The target is a branched-chain amino acid ABC transporter from Neisseria, possibly a single domain of it: MPNAYEEYQTALRQIDELMAYLRSHQSPACALAEEEDAVLIRLADWKTDLRPQHRAAMLEIGRYYQRYIESGGQS

The starting binder is a nanobody, numbered sequentially along its chain: QVQLVESGGGLVQPGGSLRLSCAASGFTLSKFHNYWVRQAPGKGPEWLSHMNRAGDLIVYTDSVKGRFTISRDNAKNTLYLQMNSLKPDDTAVYYCVAEDVFRGGLYYWGQGTQVTVSS

In silico complex, binder last:
């Protein structure tokens, strides 16, 4: 199992990759674009103030990463 | 004691305007993400607007873009929704919601205020 420091560092990298991806790859469907904008708003606050004790937020970041980066970028 | 209290709802004619208020007590609203959500009879909740902690990133759902404006007065610890060009389809109970994005799944909801748009 990764330790808390490794989990936190992973989440910080995931935030940056997610923000870069979502800013450049917004979906053409309005409902999906609205969801992606909401994710960007959350990522901005996490980038500023995420701390190692915020495990629930780090799990959410990981779920977004799986959805947008791992699922979309496996080719 | 954490509380969100909406006010300003009522009966209004199509094309009219209302301003909803949501007074927060027991916590600082600007430390949370803030939302307006509405629920019409027989429908699921519709998340209308989302504001970050700083108040500088705001999104709206398409059905209200250009007609509704979310704002917050941090000194009064109060969230607002200015609703213009109201339509019968806007009839719903409107809820103020605060989310602690760092504690995942922690949301505070108000009791709601009724808005009725009727010709």
């Amino acid at each position: 199992m990764p330790n808390a420091y490794e989990e936190y560092q992973t989440a910080l990298r995931q935030i940056d990759e997610l923000m870069a991806y979502l800013r450049s790859h917004q979906s053409p469907a309005c409902a999906l674009a609205e969801e992606e904008d909401a994710v960007l708003i959350r990522l901005a606050d996490w980038k500023t103030d995420l701390r190692p004790q915020h495990r629930a937020a780090m799990l959410e970041i990981g779920r977004y990463y799986q959805r947008y980066i791992e699922s979309g970028g496996q080719s | 004691q954490v509380q969100l209290v909406e006010s300003g709802g009522g009966l209004v004619q199509p094309g009219g305007s209302l301003r909803l208020s949501c007074a927060a007590s027991g916590f600082t609203l600007s430390k949370f993400h803030n939302y307006w959500v509405r629920q019409a009879p027989g429908k699921g909740p519709e998340w209308l607007s989302h504001m970050n902690r700083a108040g500088d990133l705001i999104v709206y759902t398409d059905s209200v873009k250009g007609r509704f404006t979310i704002s917050r007065d941090n000194a009064k610890n109060t969230l607002y929704l200015q609703m213009n060009s109201l339509k019968p389809d806007d009839t719903a109970v409107y809820y103020c919601v605060a989310e602690d994005v760092f504690r995942g799944g922690l949301y505070y909801w108000g009791q709601g205020t009724q808005v009725t748009v009727s010709s």

All structures and binding changes here are computed, with none measured in the lab.

## Step 1: N52Q

The binder bearing N52Q is predicted to stick to the target far worse than the starting design, our initial reference. N52, in CDR2, only grazes the target's I41 and D45. Glutamine keeps the amide and adds a methylene, yet the variant finds no reliable binding position. Such light contacts don't explain so large a drop.

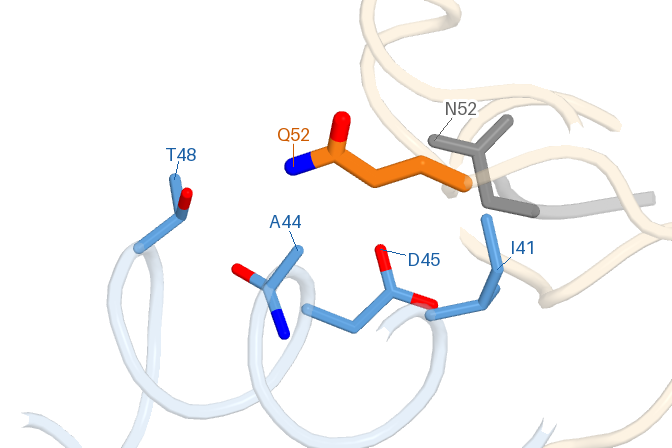
N52Q near the target's I41 and D45, with the old side chain gray, the new one orange and target residues blue. Throughout, dashed lines are the polar contacts of just the one model drawn; the description keeps to bonds found in a majority of the models.

## Step 2: R53V + L57F

The R53V + L57F variant should bind much less tightly than the reference. In CDR2, R53 forms salt bridges with the target's D45 and D49, while L57 rests against its I41. Valine removes the charge and phenylalanine adds bulk, but with both changed and no dependable structure, we can't assign blame.

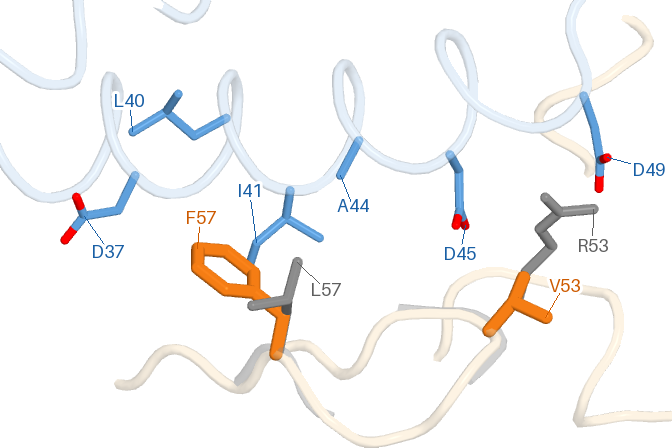
R53V + L57F overlaid on the reference pose, near the target's I41, D45 and D49.

## Step 3: R53F

With R53F, predicted binding is enhanced, and this variant becomes the reference. Both salt bridges disappear, as does packing against the target's D49, but F53 keeps the backbone hydrogen bond to D45 and still lies against that residue. Elsewhere, the binder's Y35 gains a hydrogen bond to the target's R42.

Two nearby aspartates might seem to demand a positive charge. However, exposed salt bridges often contribute little because water competes for them, and a flat, rigid ring may cover this surface better than a flexible arginine.

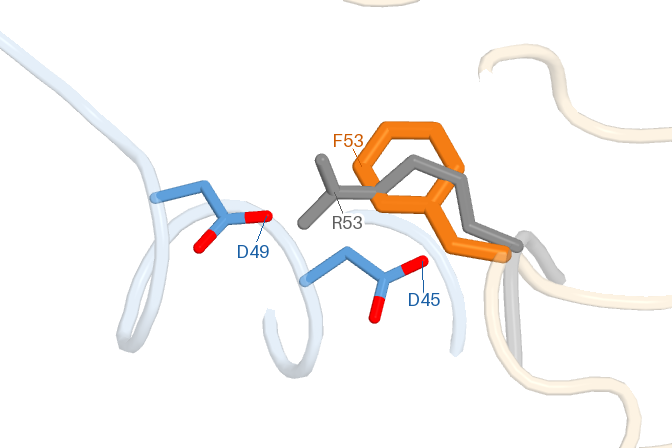
R53F beside the target's D45 and D49.

## Step 4: V101Y

Against the target, V101Y is expected to perform far worse than the reference. V101, in CDR3, packs against the target's W46 and hydrogen-bonds to it through the backbone. With tyrosine, the complex becomes uncertain. The ring may be too large to fit while preserving that bond.

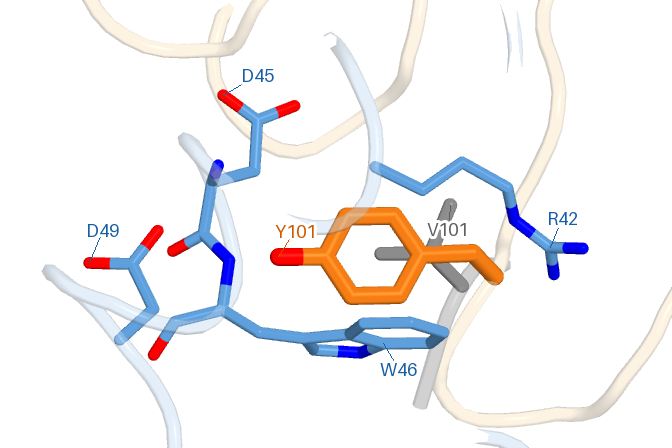
V101Y among the target's R42, D45, W46 and D49.

## Step 5: G104R

The computed outcome of G104R is a large loss of binding. G104, in CDR3, just brushes the target's A56 and E60. Arginine could in principle pair with E60, but no convincing complex emerges. The loop may depend on glycine's small size or its unusual backbone freedom.

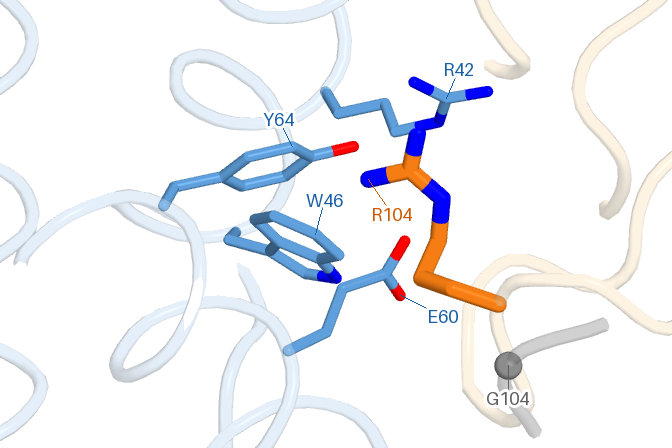
G104R overlaid on the reference pose, near the target's R42, W46, E60 and Y64.

## Step 6: L57F + I58V

The binder bearing L57F + I58V is predicted to hold the target much more weakly than the reference. Both CDR2 residues now skim the target's I41, and L57 also grazes A44. The variant has no settled binding position. This second setback involving F57 suggests that a ring fits poorly here, although L57F is accompanied by another mutation both times.

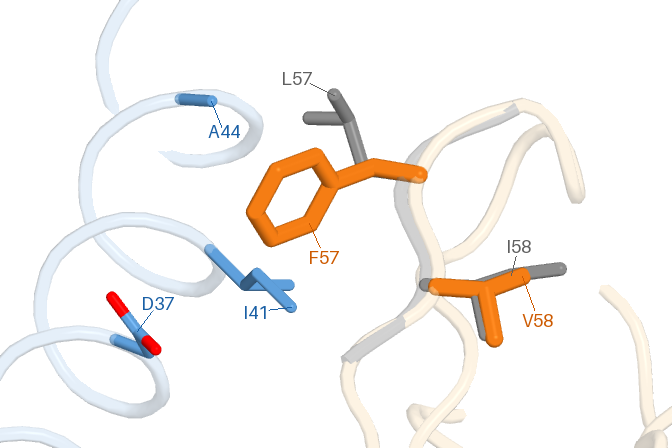
L57F + I58V overlaid on the reference pose, near the target's D37, I41 and A44.

## Step 7: H33W + V101Y

The H33W + V101Y variant should bind far less tightly than the reference. H33, in CDR1, packs against the target's I41 and R42 and hydrogen-bonds to D45, while V101 contacts W46. With both enlarged, the complex can't be placed reliably. V101Y is damaging by itself, so we learn only that tryptophan at 33 doesn't rescue it.

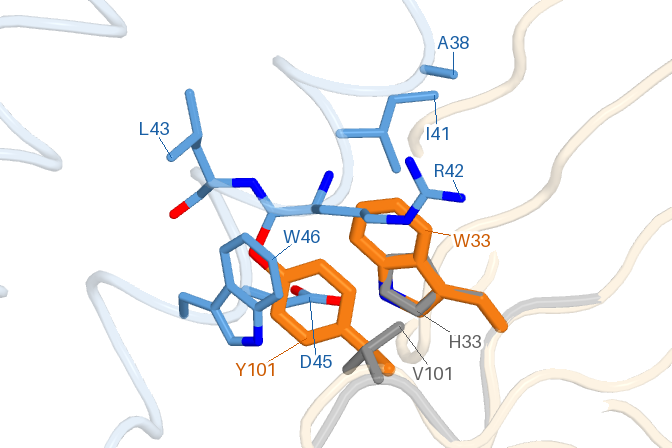
H33W + V101Y overlaid on the reference pose, near the target's I41, R42, D45 and W46.

## Step 8: H33N

In the presence of H33N, modelled binding is sharply diminished. Asparagine can donate a hydrogen bond, as histidine does to the target's D45, but it is shorter and has no ring to lay against I41 and R42. No clear binding arrangement remains, suggesting that this position needs histidine's shape as well as its polarity.

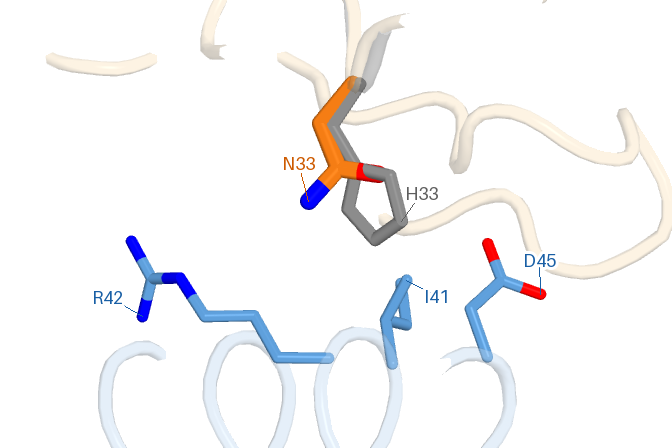
H33N overlaid on the reference pose, facing the target's I41, R42 and D45.

## Step 9: L57I + V101I

The L57I + V101I variant is predicted to perform far better than the reference and takes its place, with F53 carried along. Where L57 only grazed the target, I57 packs against its I41. I101 keeps valine's packing and backbone hydrogen bond with the target's W46 and also reaches R42. The binder's E99 now packs against R42 too, and a close approach between two negative charges, the binder's D62 and the target's E34, disappears.

Both mutations are subtle: one moves a branch in the side chain, and the other adds a carbon. They plausibly fill small gaps without crowding, though we can't divide the credit between them.

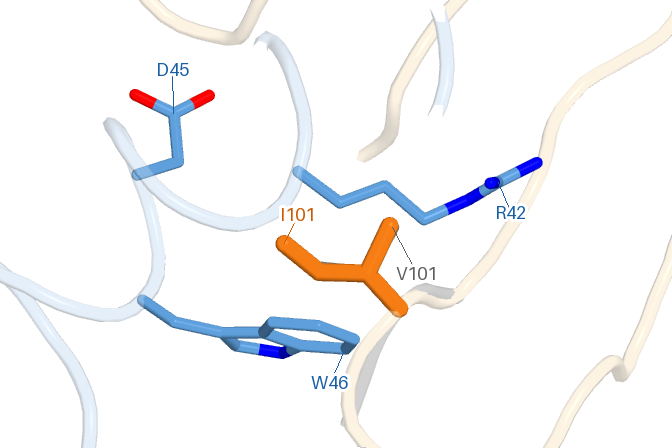
V101I beside the target's R42, D45 and W46.

## Step 10: F53L + I101T

The expected outcome of F53L + I101T is a steep loss of binding. In the reference, F53 lies against both D45 and D49 of the target, and I101 against R42 and W46. Leucine gives up the flat ring, while threonine is smaller and more polar than isoleucine. Either could weaken packing, and together they leave no trustworthy complex.

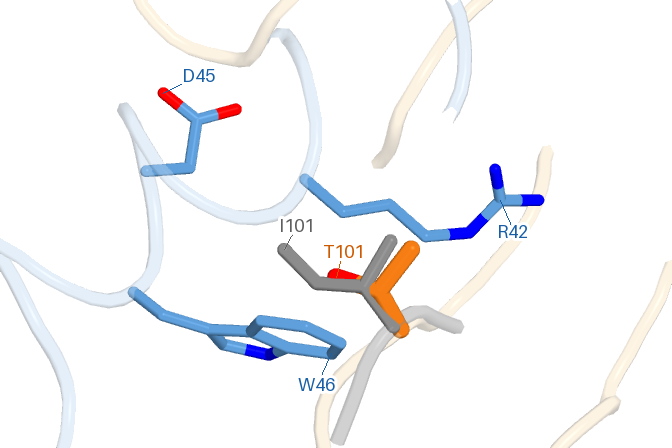
I101T near the target's R42, D45 and W46.

## Step 11: H33G + F53K

The binder bearing H33G + F53K should stick far worse than the reference. Both original residues pack against and hydrogen-bond to the target's D45. Glycine removes one side chain entirely, and lysine swaps the other for a flexible positive charge. The binding position becomes unclear, so any attraction to the target's aspartates seems insufficient to offset the lost rings.

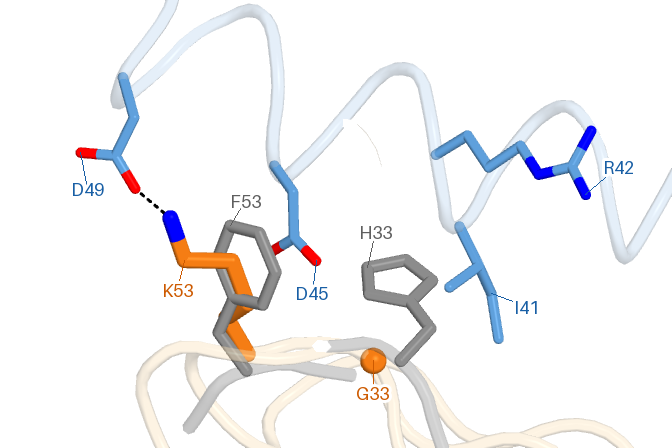
H33G + F53K near the target's I41, R42, D45 and D49.

## Step 12: H50F

The H50F variant is predicted to bind much less tightly than the reference. The binder's H50, in CDR2, sits against the target's A38 and I41. These nonpolar neighbors might seem to suit phenylalanine, yet no reliable complex forms. The larger ring may crowd them, or histidine's nitrogens may help support the binder's own structure.

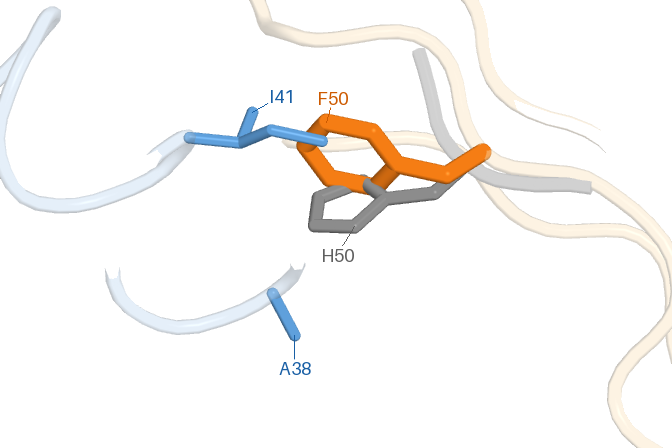
H50F overlaid on the reference pose, opposite the target's A38 and I41.

## Step 13: F53Y

With F53Y, computed binding is greatly diminished. Tyrosine adds only a hydroxyl to the ring that covers the target's D45 and D49, but the complex is no longer well defined. The hydroxyl may be awkward to accommodate at the ring's tip, although the contacts don't explain this, given that the longer, polar arginine was tolerated.

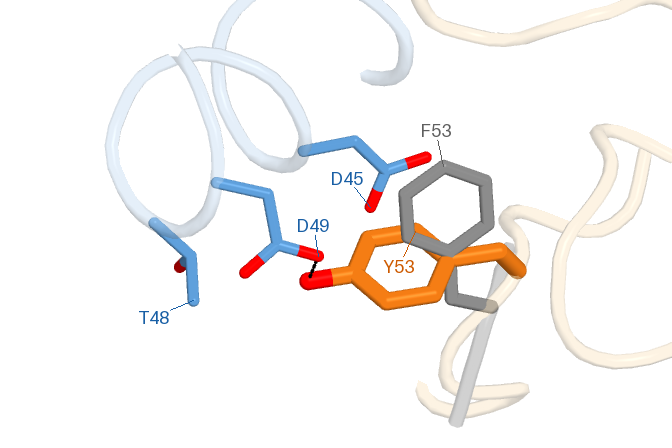
F53Y beside the target's D45, T48 and D49.

## Step 14: F102G + G105Y

The F102G + G105Y variant is expected to perform far worse than the reference. F102, in CDR3, nestles among the target's W46, D49, L50 and H54, whereas the binder's G105 makes no consistent contact. The pair effectively moves a ring along the loop and leaves the binding position unresolved. Losing F102's broad packing is the likelier cause, but tyrosine at 105 could also distort the loop.

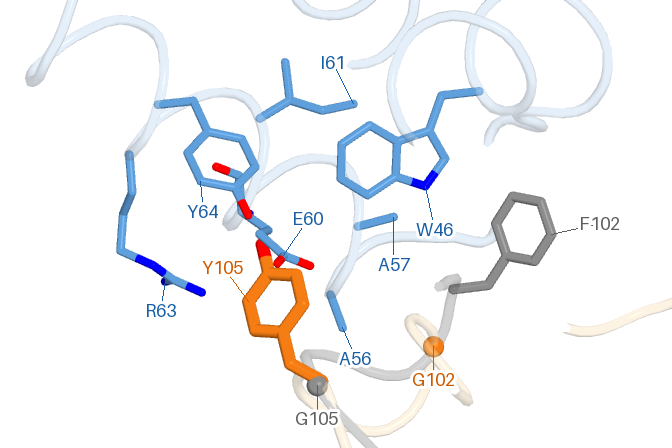
F102G + G105Y overlaid on the reference pose, near the target's W46, A57, E60 and Y64.

## Step 15: H33R

The predicted outcome of H33R is a major loss of binding. H33 fits against the target's I41, R42 and D45. Arginine might pair with D45, but it would also bring a long, positive side chain close to R42, and no credible complex results. As with asparagine, a hydrogen-bond donor apparently isn't enough without histidine's compact ring.

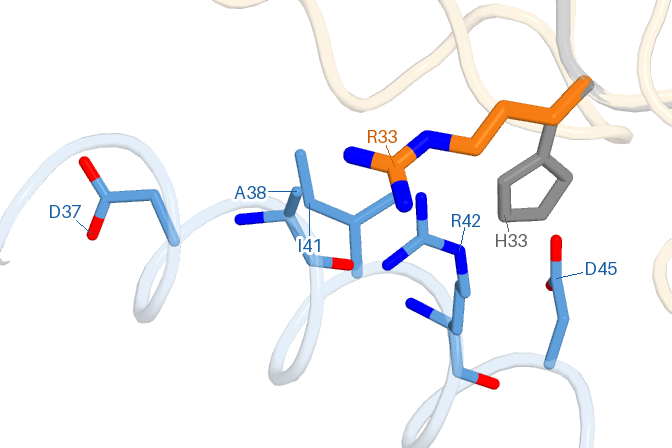
H33R overlaid on the reference pose, near the target's I41, R42 and D45.

## Step 16: F53Y + F102H

The binder bearing F53Y + F102H is predicted to stick far worse than the reference, again without a dependable structure. F53 covers the target's D45 and D49, while F102 fills the patch around W46 and L50. Histidine's smaller, more polar ring may suit that patch less well, but F53Y alone is enough to account for the drop.

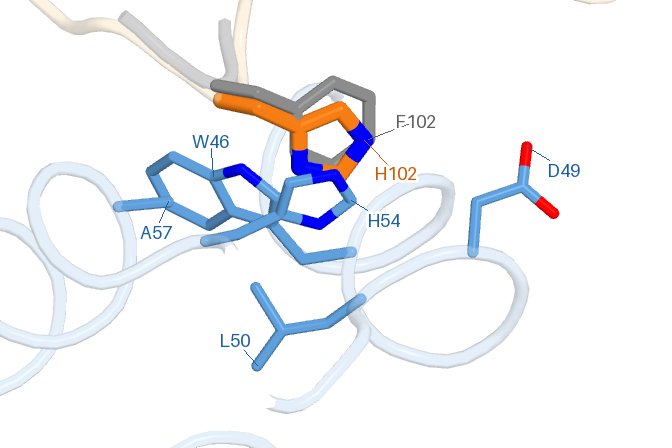
F102H overlaid on the reference pose, among the target's W46, D49, L50 and H54.

## What this target wants

The best design comes from step 9 and carries R53F + L57I + V101I. It has a confidently modelled interface and is predicted to bind far better than the start.

Its sequence is: QVQLVESGGGLVQPGGSLRLSCAASGFTLSKFHNYWVRQAPGKGPEWLSHMNFAGDIIVYTDSVKGRFTISRDNAKNTLYLQMNSLKPDDTAVYYCVAEDIFRGGLYYWGQGTQVTVSS

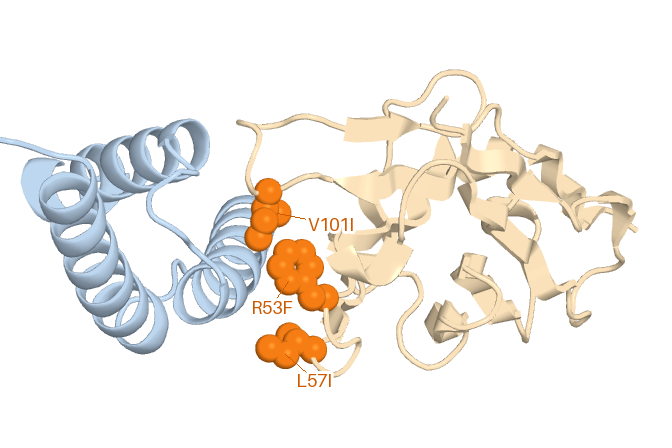
The final complex, with the target pale blue, the binder pale orange and the side chains that differ from the start as orange spheres.

The predictions favor close packing along the target's helical surface at I41, R42, D45 and W46. On the binder, that means histidines at 33 and 50, phenylalanine at 53 over the target's aspartates, and isoleucines at 57 and 101, which are supported as a pair. F102 extends the packing to the target's L50 and H54, and the binder's V59 adds to the cover of I41.

Polar contacts complete the modelled interface. The binder's E99 forms a salt bridge with the target's R42, which also hydrogen-bonds to the binder's Y35 and Y107, and framework residue T61 hydrogen-bonds to the target's E34. None of these four binder residues was mutated, so their importance is inferred from structure alone.

The predictions argue against replacing the binder's H33, putting phenylalanine at 50 or tyrosine at 53 or 101, and adding positive charge merely because an acidic residue is nearby. Even the lightly contacting N52 and G104 appear best left alone. What they favor is a well-fitted ring at 53 and small adjustments to nonpolar shape that preserve the existing hydrogen bonds.